The target is an outer membrane lipoprotein-sorting protein from Bacteroidota.

Target sequence: MCEKLRYGKQVKWTGRLYVVAFGLMLFSISAFAQYPGYKSINDLVAFKKQFATESAKVQSITSDFVQQKELMALTETITSSGKFWFKRSNRVRIDYTKPFTYRMVMNGDKMMVKDDQKESRINVKSNKLFQQVNKIMIDCVQGTILDSKDFTTKVFENDKTFLLEMTPVSKALKEFFQTIVLSVEKKDYSVKSIDMNEPAGDKTTITFSNKVLNATVADEVFAL

Starting nanobody, numbered sequentially along the chain: QVQLVETGGGLVQPGGSLRLSCTASGFSFGIRAMHWVRQAPGKGLEWLSSISGFINVTSYADSVKGRFTISRDNAKNTLYLQMNSLQPDDTAVYFCARGAGYIGVRIYAYWGQGTQVTVSS

The two are predicted to dock like this:
């Protein structure tokens, strides 16, 4: 028992060495295969210009979505799903339909949320940080996030997809996001998925499917 | 490490009041939706109230509407439940729970150990 306690201190040192070695091994594995099958883009300035031009051609999106939350305290992923609408500029609607009913409509500086109890209208400008976070989410969907000075960006590609790895610059944003990874379809420059990685290790992934681009979406869809 | 610690439970007479507190650590408290749920002896979980992150949009179950008030103090990382007009049917273990995002969707990703509330003569 007494040797176990002294060995426990040596185990902590050996455990720190294993954690550092494991961390270095994970870091080395990540560097070798950070995004398997993807390669870096060299000319970020040229990419940003082309991305802005092409993504602006996406005037509306109607889609299904699946949201997956991976929480550090749980071994299981929390999954929700529903319907998604976007119309340029700055109009987003998200309807969660499973496992809960929840609606969120963002239209400029105004927001409506509706659950099974009530409907609430919010002026997003009433909270500066809330305004900033909502703008980031909208900018990811409409392809304007690369214009933001709030992030440093690395871009990767494979045959079908761009990955935009965005790291927050400001201390305030670093409390919300460690990284945001935006996956974009090469064929039409529309959003495929949004990965939000939190500093504590929790992850949220929103994946879009069955997208219909540039069909007419009535303004009433985004009515507040 | 996400932690939620409920306090403020106890024995109270019918018609009495209690204020529950939930102290949070290990995450950005002000951006998360928070919930109160309870479990009466031999029963399942019952959702009571929710408050959104950022802007404090609140909602209540019909069974507690008008008697219970949810609030939060983001500077103290503390969630509150003010319970008035307590009745024996309110006897339960009360839990606070962290939502999965800032919207008040009832997904209870993390929760505390609970605090006992007993309402009896």
């Amino acid at each position: 028992m007494c040797e176990k306690l002294r060995y426990g201190k040596q185990v902590k040192w050996t455990g720190r060495l294993y954690v550092v070695a494991f961390g270095l091994m994970l870091f080395s594995i990540s560097a070798f295969a950070q995004y398997p099958g993807y390669k870096s883009i060299n000319d970020l300035v040229a990419f940003k210009k082309q991305f802005a031009t092409e993504s602006a051609k996406v005037q509306s999106i109607t889609s299904d979505f699946v949201q997956q939350k991976e929480l550090m305290a749980l071994t299981e992923t929390i999954t929700s799903s529903g319907k998604f609408w976007f119309k340029r500029s700055n109009r987003v609607r998200i309807d969660y339909t499973k496992p809960f009913t929840y609606r969120m409509v963002m239209n400029g500086d105004k927001m409506m949320v509706k659950d099974d109890q009530k409907e609430s209208r919010i002026n997003v400008k009433s909270n500066k940080l809330f305004q900033q976070v909502n703008k980031i989410m909208i900018d990811c969907v409409q392809g304007t996030i690369l214009d933001s000075k709030d992030f440093t960006t690395k871009v990767f590609e494979n045959d079908k997809t761009f990955l935009l790895e965005m790291t927050p610059v400001s201390k305030a944003l670093k409390e919300f996001f460690q990284t945001i990874v935006l996956s974009v379809e090469k064929k039409d420059y529309s959003v495929k998925s949004i990965d939000m990685n939190e500093p504590a290790g929790d992850k949220t992934t929103i994946t879009f499917s069955n997208k219909v681009l540039n069909a007419t979406v009535a303004d009433e869809v985004f009515a507040l | 490490q996400v932690q939620l610690v409920e306090t403020g439970g106890g024995l109270v007479q019918p018609g009495g009041s209690l204020r529950l507190s939930c102290t949070a650590s290990g995450f950005s408290f002000g951006i998360r939706a928070m919930h109160w749920v309870r479990q009466a002896p031999g029963k399942g979980l019952e959702w009571l109230s929710s408050i959104s992150g950022f802007i404090n949009v609140t909602s209540y179950a019909d069974s507690v509407k008008g008697r219970f008030t949810i609030s939060r103090d983001n500077a103290k990382n503390t969630l509150y439940l003010q319970m008035n007009s307590l009745q024996p049917d309110d006897t339960a273990v009360y839990f606070c729970a962290r939502g999965a995002g800032y919207i008040g969707v009832r997904i209870y990703a993390y929760w505390g150990q609970g605090t006992q509330v007993t309402v009896s003569s």

Every structure and change in binding described here is a computed prediction, not a measurement.

## Mutant 1: R32Y, F54L

After R32Y and F54L, the binder is predicted to hold the target more loosely than the starting design, which remains the running best. Binder R32 in CDR1 forms a salt bridge with target E198, while F54 in CDR2 nestles against target L129, F130, V133 and F176. Leucine may fill that hydrophobic patch less well, but the mutant has no reliable pose to inspect.

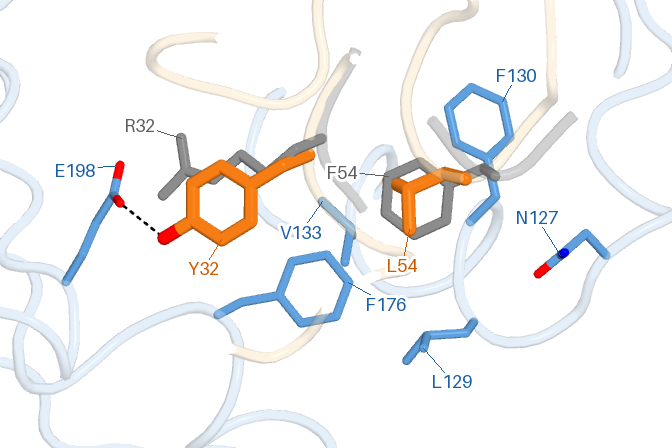
R32Y and F54L near target E198, L129 and F130, with old side chains gray, new ones orange and target residues blue. Only one of the repeated predictions is pictured each time, with dashes for its possible hydrogen bonds; the text counts only contacts that most of the models share.

## Mutant 2: R32Y, G104P

With R32Y and G104P, predicted affinity is improved. Binder Y32 trades the salt bridge with target E198 for a hydrogen bond. In CDR3, proline rests against target Y102, which glycine only grazed, and may also stiffen the loop. The pose shifts, and neither edit can take sole credit. Both enter the running best.

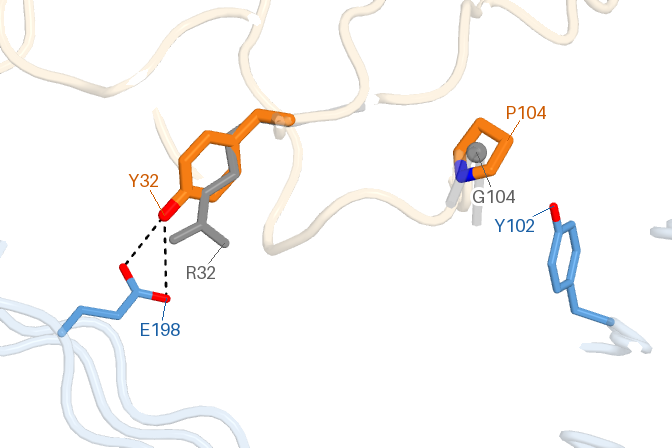
R32Y and G104P beside target E198 and Y102.

## Mutant 3: I103P, Y110V

If I103P and Y110V are made, binding is expected to be far poorer. In the running best, binder I103 sits against target Y96, Y102 and M104, and binder Y110 against target A73. No dependable pose emerges for the mutant. Both side chains shrink, and consecutive prolines may distort CDR3.

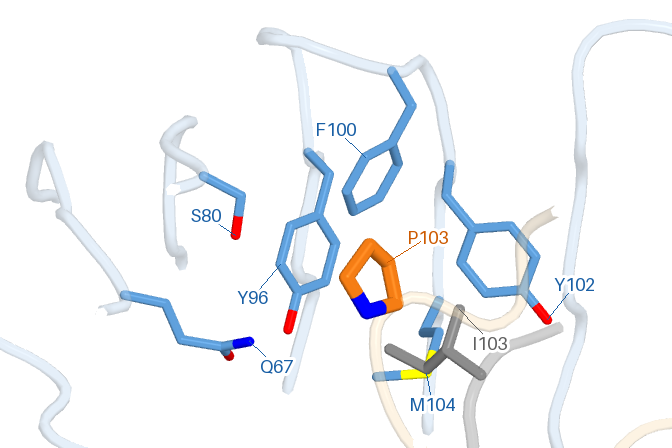
I103P laid onto the earlier pose, among target Y96, Y102 and M104.

## Mutant 4: I103W, P104Y, A109K

Carrying I103W, P104Y and A109K, the modelled complex appears about as stable as the running best, which is kept. In a shifted pose, binder W103 meets target Y102 and V113 and hydrogen-bonds to D115, while binder K109 forms a salt bridge with target E76. Binder Y104 loses proline's packing against target Y102, so gains and losses may cancel.

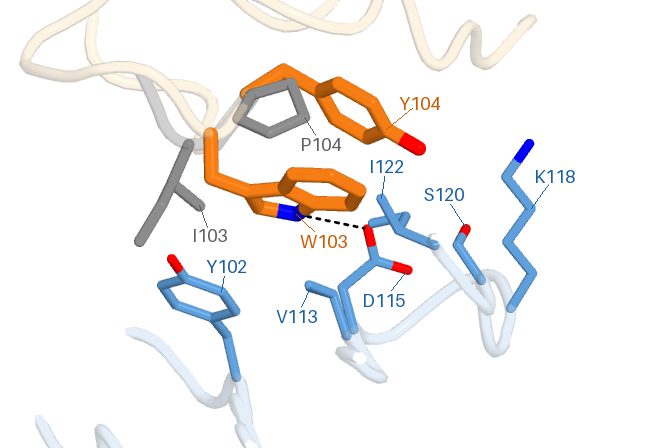
I103W and P104Y near target Y102, V113 and D115, with the old binder laid onto the new pose.

## Mutant 5: Y32D, S59T, A100V

Predicted affinity after Y32D, S59T and A100V stands below that of the running best. Binder D32 pairs with target K69 but brings negative charge close to target E198, formerly a hydrogen-bond partner. Binder T59 and V100 reach target K118 and I78, respectively, yet the pose shifts and binder F54 loses target N127 and F130. Repulsion and a loosened CDR2 may outweigh the gains.

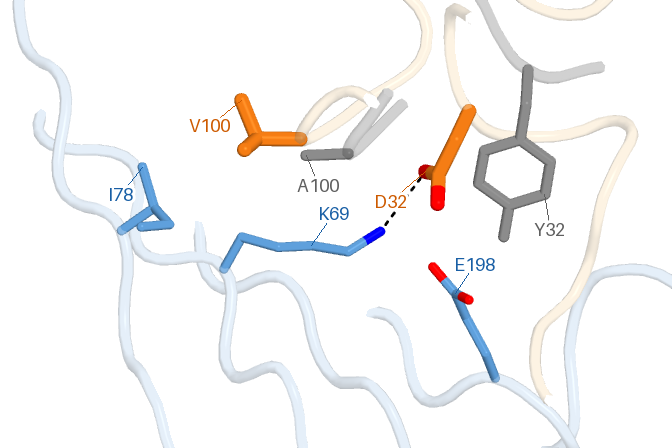
Y32D and A100V with target K69, I78 and E198.

## Mutant 6: S28G, S59R

Next come S28G and S59R, and computed affinity worsens. Binder position 28 only skims target F176, before and after. Binder R59 gains a salt bridge with target D115 but lies close to the positive K118, and binder V57 loses its packing against target V113, S120 and I122. A salt bridge may not repay the disturbance around it.

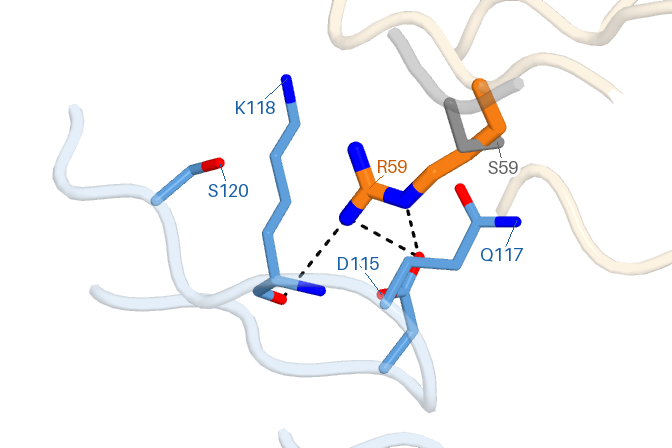
S59R beside target D115, Q117 and K118.

## Mutant 7: F54Y, V105N, A109F

After F54Y, V105N and A109F, the binder is predicted to hold on far more loosely than the running best. The edits add a hydroxyl near target L129 and F130, a polar amide where valine met target F100, and bulk near target L71 and L74. Any could be costly, but without a trustworthy pose the cause stays open.

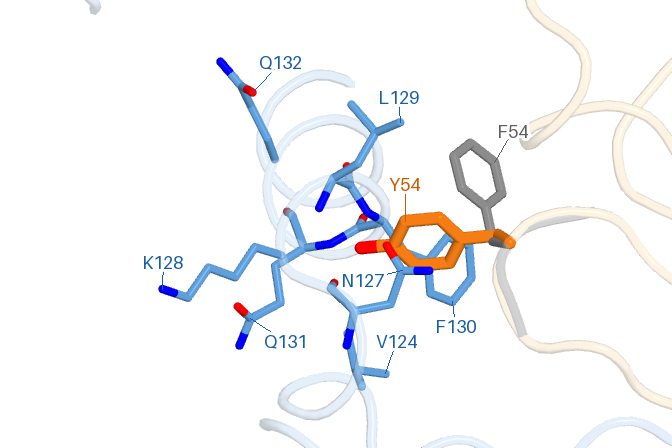
F54Y laid onto the earlier pose, near target N127, L129 and F130.

## Mutant 8: F54L, Y102K, I107V

With F54L, Y102K and I107V, predicted affinity is severely compromised. Although the pose shifts, binder L54 still meets target L129 and F130, and binder V107 still meets target I78. Binder position 54 does lose its backbone hydrogen bond to target N127. Binder Y102 lay against target M104 and F130, whereas lysine only brushes V133, suggesting that a charged chain poorly replaces a ring on this hydrophobic surface.

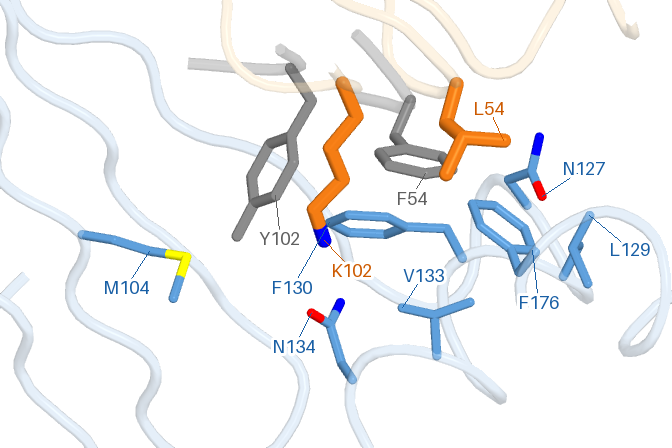
F54L and Y102K among target M104, N127, F130 and V133.

## Mutant 9: F54M, T58Y, R106H

If F54M, T58Y and R106H are made, binding is expected to be poorer. Binder M54 keeps its contacts with target N127, L129 and F130, Y58 keeps the backbone hydrogen bond to target K118, and binder position 106 remains peripheral. The cost may lie nearby, where binder I55 loses target I122 and binder Y102 loses target F130.

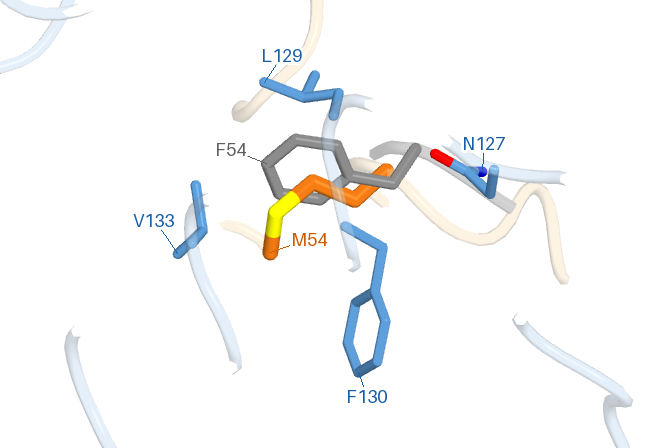
F54M with target N127, L129, F130 and V133.

## Mutant 10: F54L, T58A, Y110W

Carrying F54L, T58A and Y110W, the modelled complex appears far less stable than the running best. The binder gives up its ring beside target L129 and F130 and enlarges the one beside target A73. Binder T58 bonds to target K118 through the backbone, which alanine could also do. No convincing pose is available to separate these effects.

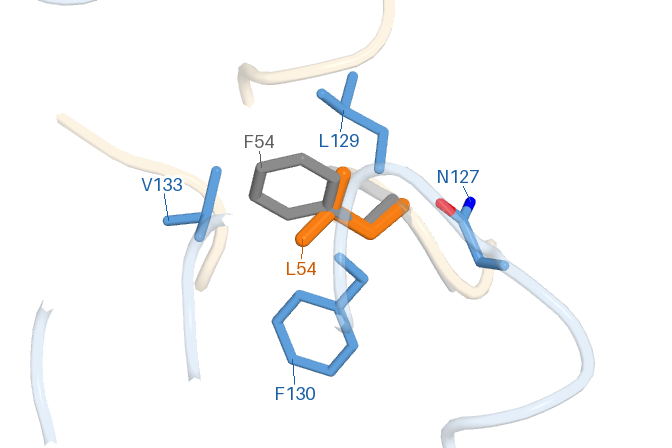
F54L laid onto the earlier pose, beside target L129, F130 and V133.

## Mutant 11: I31L, I55H, A109W

Predicted affinity after I31L, I55H and A109W stands far below that of the running best. Beforehand, binder I31 leans on target F176, and binder I55 on target I122 and F130. Histidine may be too polar there, and tryptophan may crowd target L71 and L74, but the mutant cannot be placed with confidence.

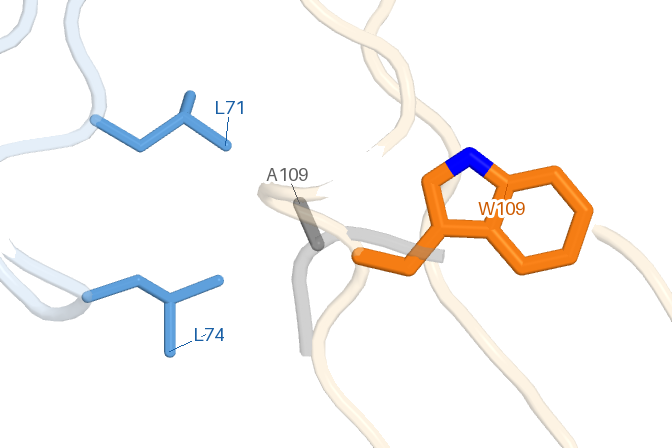
A109W laid onto the earlier pose, next to target L71 and L74.

## Mutant 12: P104V, V105Y

The edits here are P104V and V105Y, and computed affinity worsens sharply. Binder P104 and V105 fit against the rings of target Y102 and F100, respectively. Releasing proline's backbone constraint while enlarging its neighbour may spoil that fit, though the mutant's pose is too uncertain to tell.

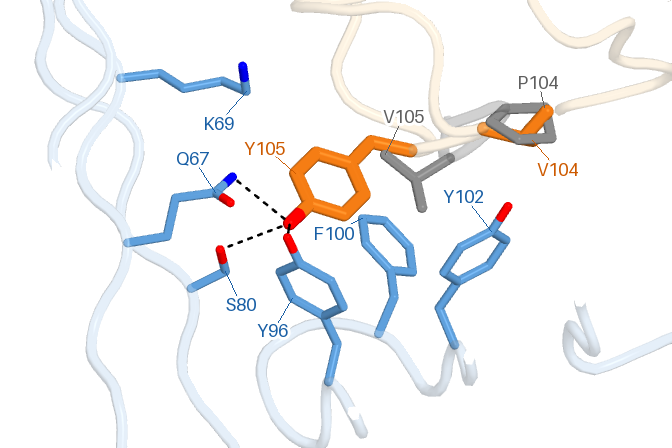
P104V and V105Y with target F100 and Y102.

## Mutant 13: I55Q, A109E

After I55Q and A109E, the binder is predicted to grip more loosely than the running best. Binder Q55 keeps its packing and adds hydrogen bonds to target S126 and the N123 backbone. Binder E109 pairs with target K69 but approaches the negative D202. As the pose shifts, binder V57 and I103 lose some packing, which the new polar bonds may not repay.

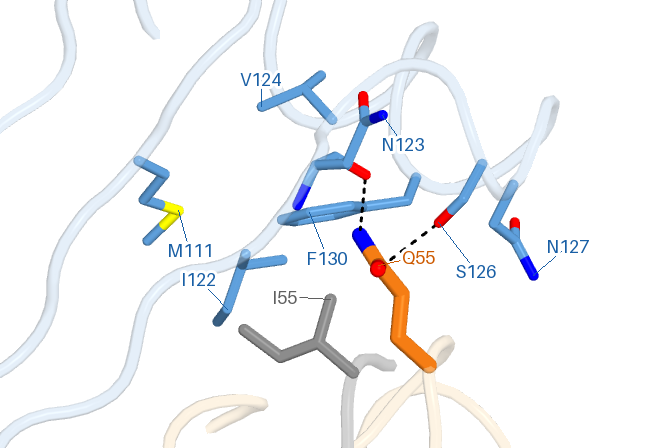
I55Q among target I122, N123, S126 and F130.

## Mutant 14: S59Q, R106K, I107V

With S59Q, R106K and I107V, predicted affinity is greatly improved. Where serine hardly reached target D115, binder Q59 hydrogen-bonds to it and lies against D115 and Q117. Binder T58 adds a hydrogen bond to target K118. Binder K106 makes no lasting contact, and V107 stays on target I78. Glutamine, offering reach without charge, is a plausible cause but is not tested alone. All three edits enter the running best.

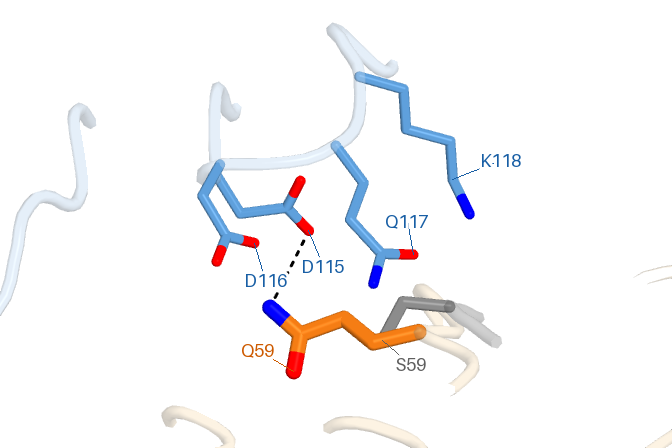
S59Q beside target D115, D116, Q117 and K118.

## Mutant 15: Q59S, I103F

If Q59S and I103F are made, binding is expected to be far poorer. In a shifted pose, binder S59 still hydrogen-bonds to target D115 but lacks glutamine's packing. Binder F103 keeps target M104 and loses target Y96 and Y102. Lost packing at either site could explain the drop.

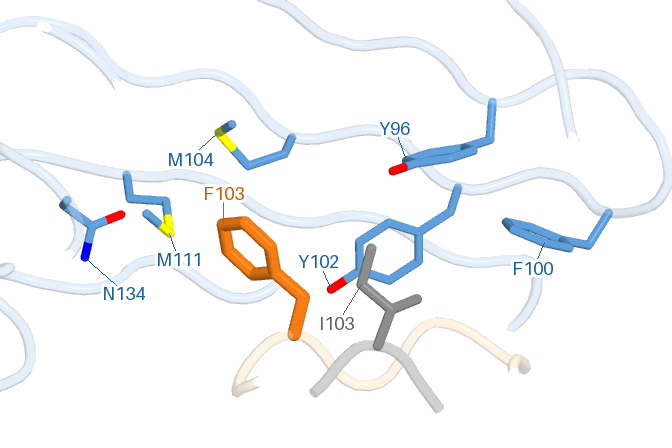
I103F with target Y96, Y102 and M104.

## Mutant 16: S28N, I55V

Carrying S28N and I55V, the modelled complex appears about as stable as the running best, so neither edit is kept. Binder position 28 only grazes target E175 either way. Binder V55 preserves the packing against target I122 and F130, suggesting that a smaller branched hydrophobe suffices.

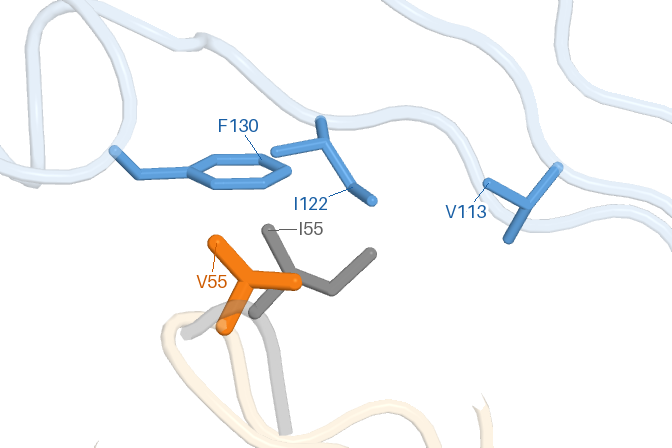
I55V near target V113, I122 and F130.

## What the target favors

The best design overall is mutant 14, predicted to bind far better than the start. It carries R32Y, S59Q, G104P, R106K and I107V.

Final sequence: QVQLVETGGGLVQPGGSLRLSCTASGFSFGIYAMHWVRQAPGKGLEWLSSISGFINVTQYADSVKGRFTISRDNAKNTLYLQMNSLQPDDTAVYFCARGAGYIPVKVYAYWGQGTQVTVSS

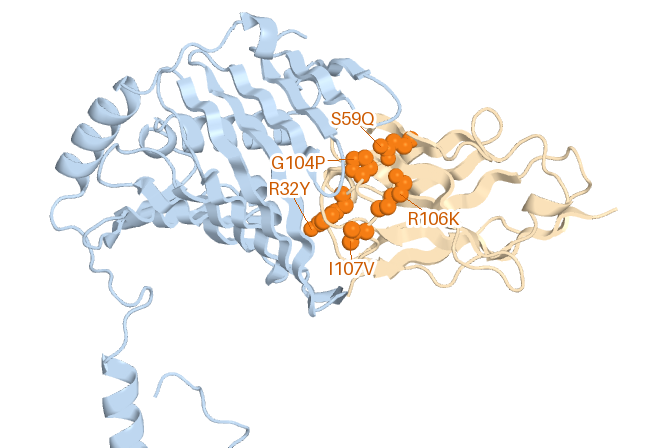
The whole final complex, with the target pale blue, the binder pale orange and side chains that differ from the start as orange spheres.

The predictions favor closely fitted hydrophobic side chains. In CDR2, binder F54 covers target L129, F130 and F176, and isoleucine or valine at 55 meets target I122 and F130. In CDR3, they favor an aromatic binder Y102 against target M104 and F130, followed by compact I103, P104 and V105 on the target's aromatic patch of Y96, F100 and Y102.

Around this core, they favor neutral hydrogen-bond donors facing acids: binder Y32 at target E198 and binder Q59 at target D115. Binder R98, never edited, forms a salt bridge with target D202.

Because every mutant combines edits, these preferences are inferences. The predictions argue against replacing binder F54, putting polar residues at 55 or large rings at 109, and adding a salt bridge that also brings like charges together or displaces existing packing.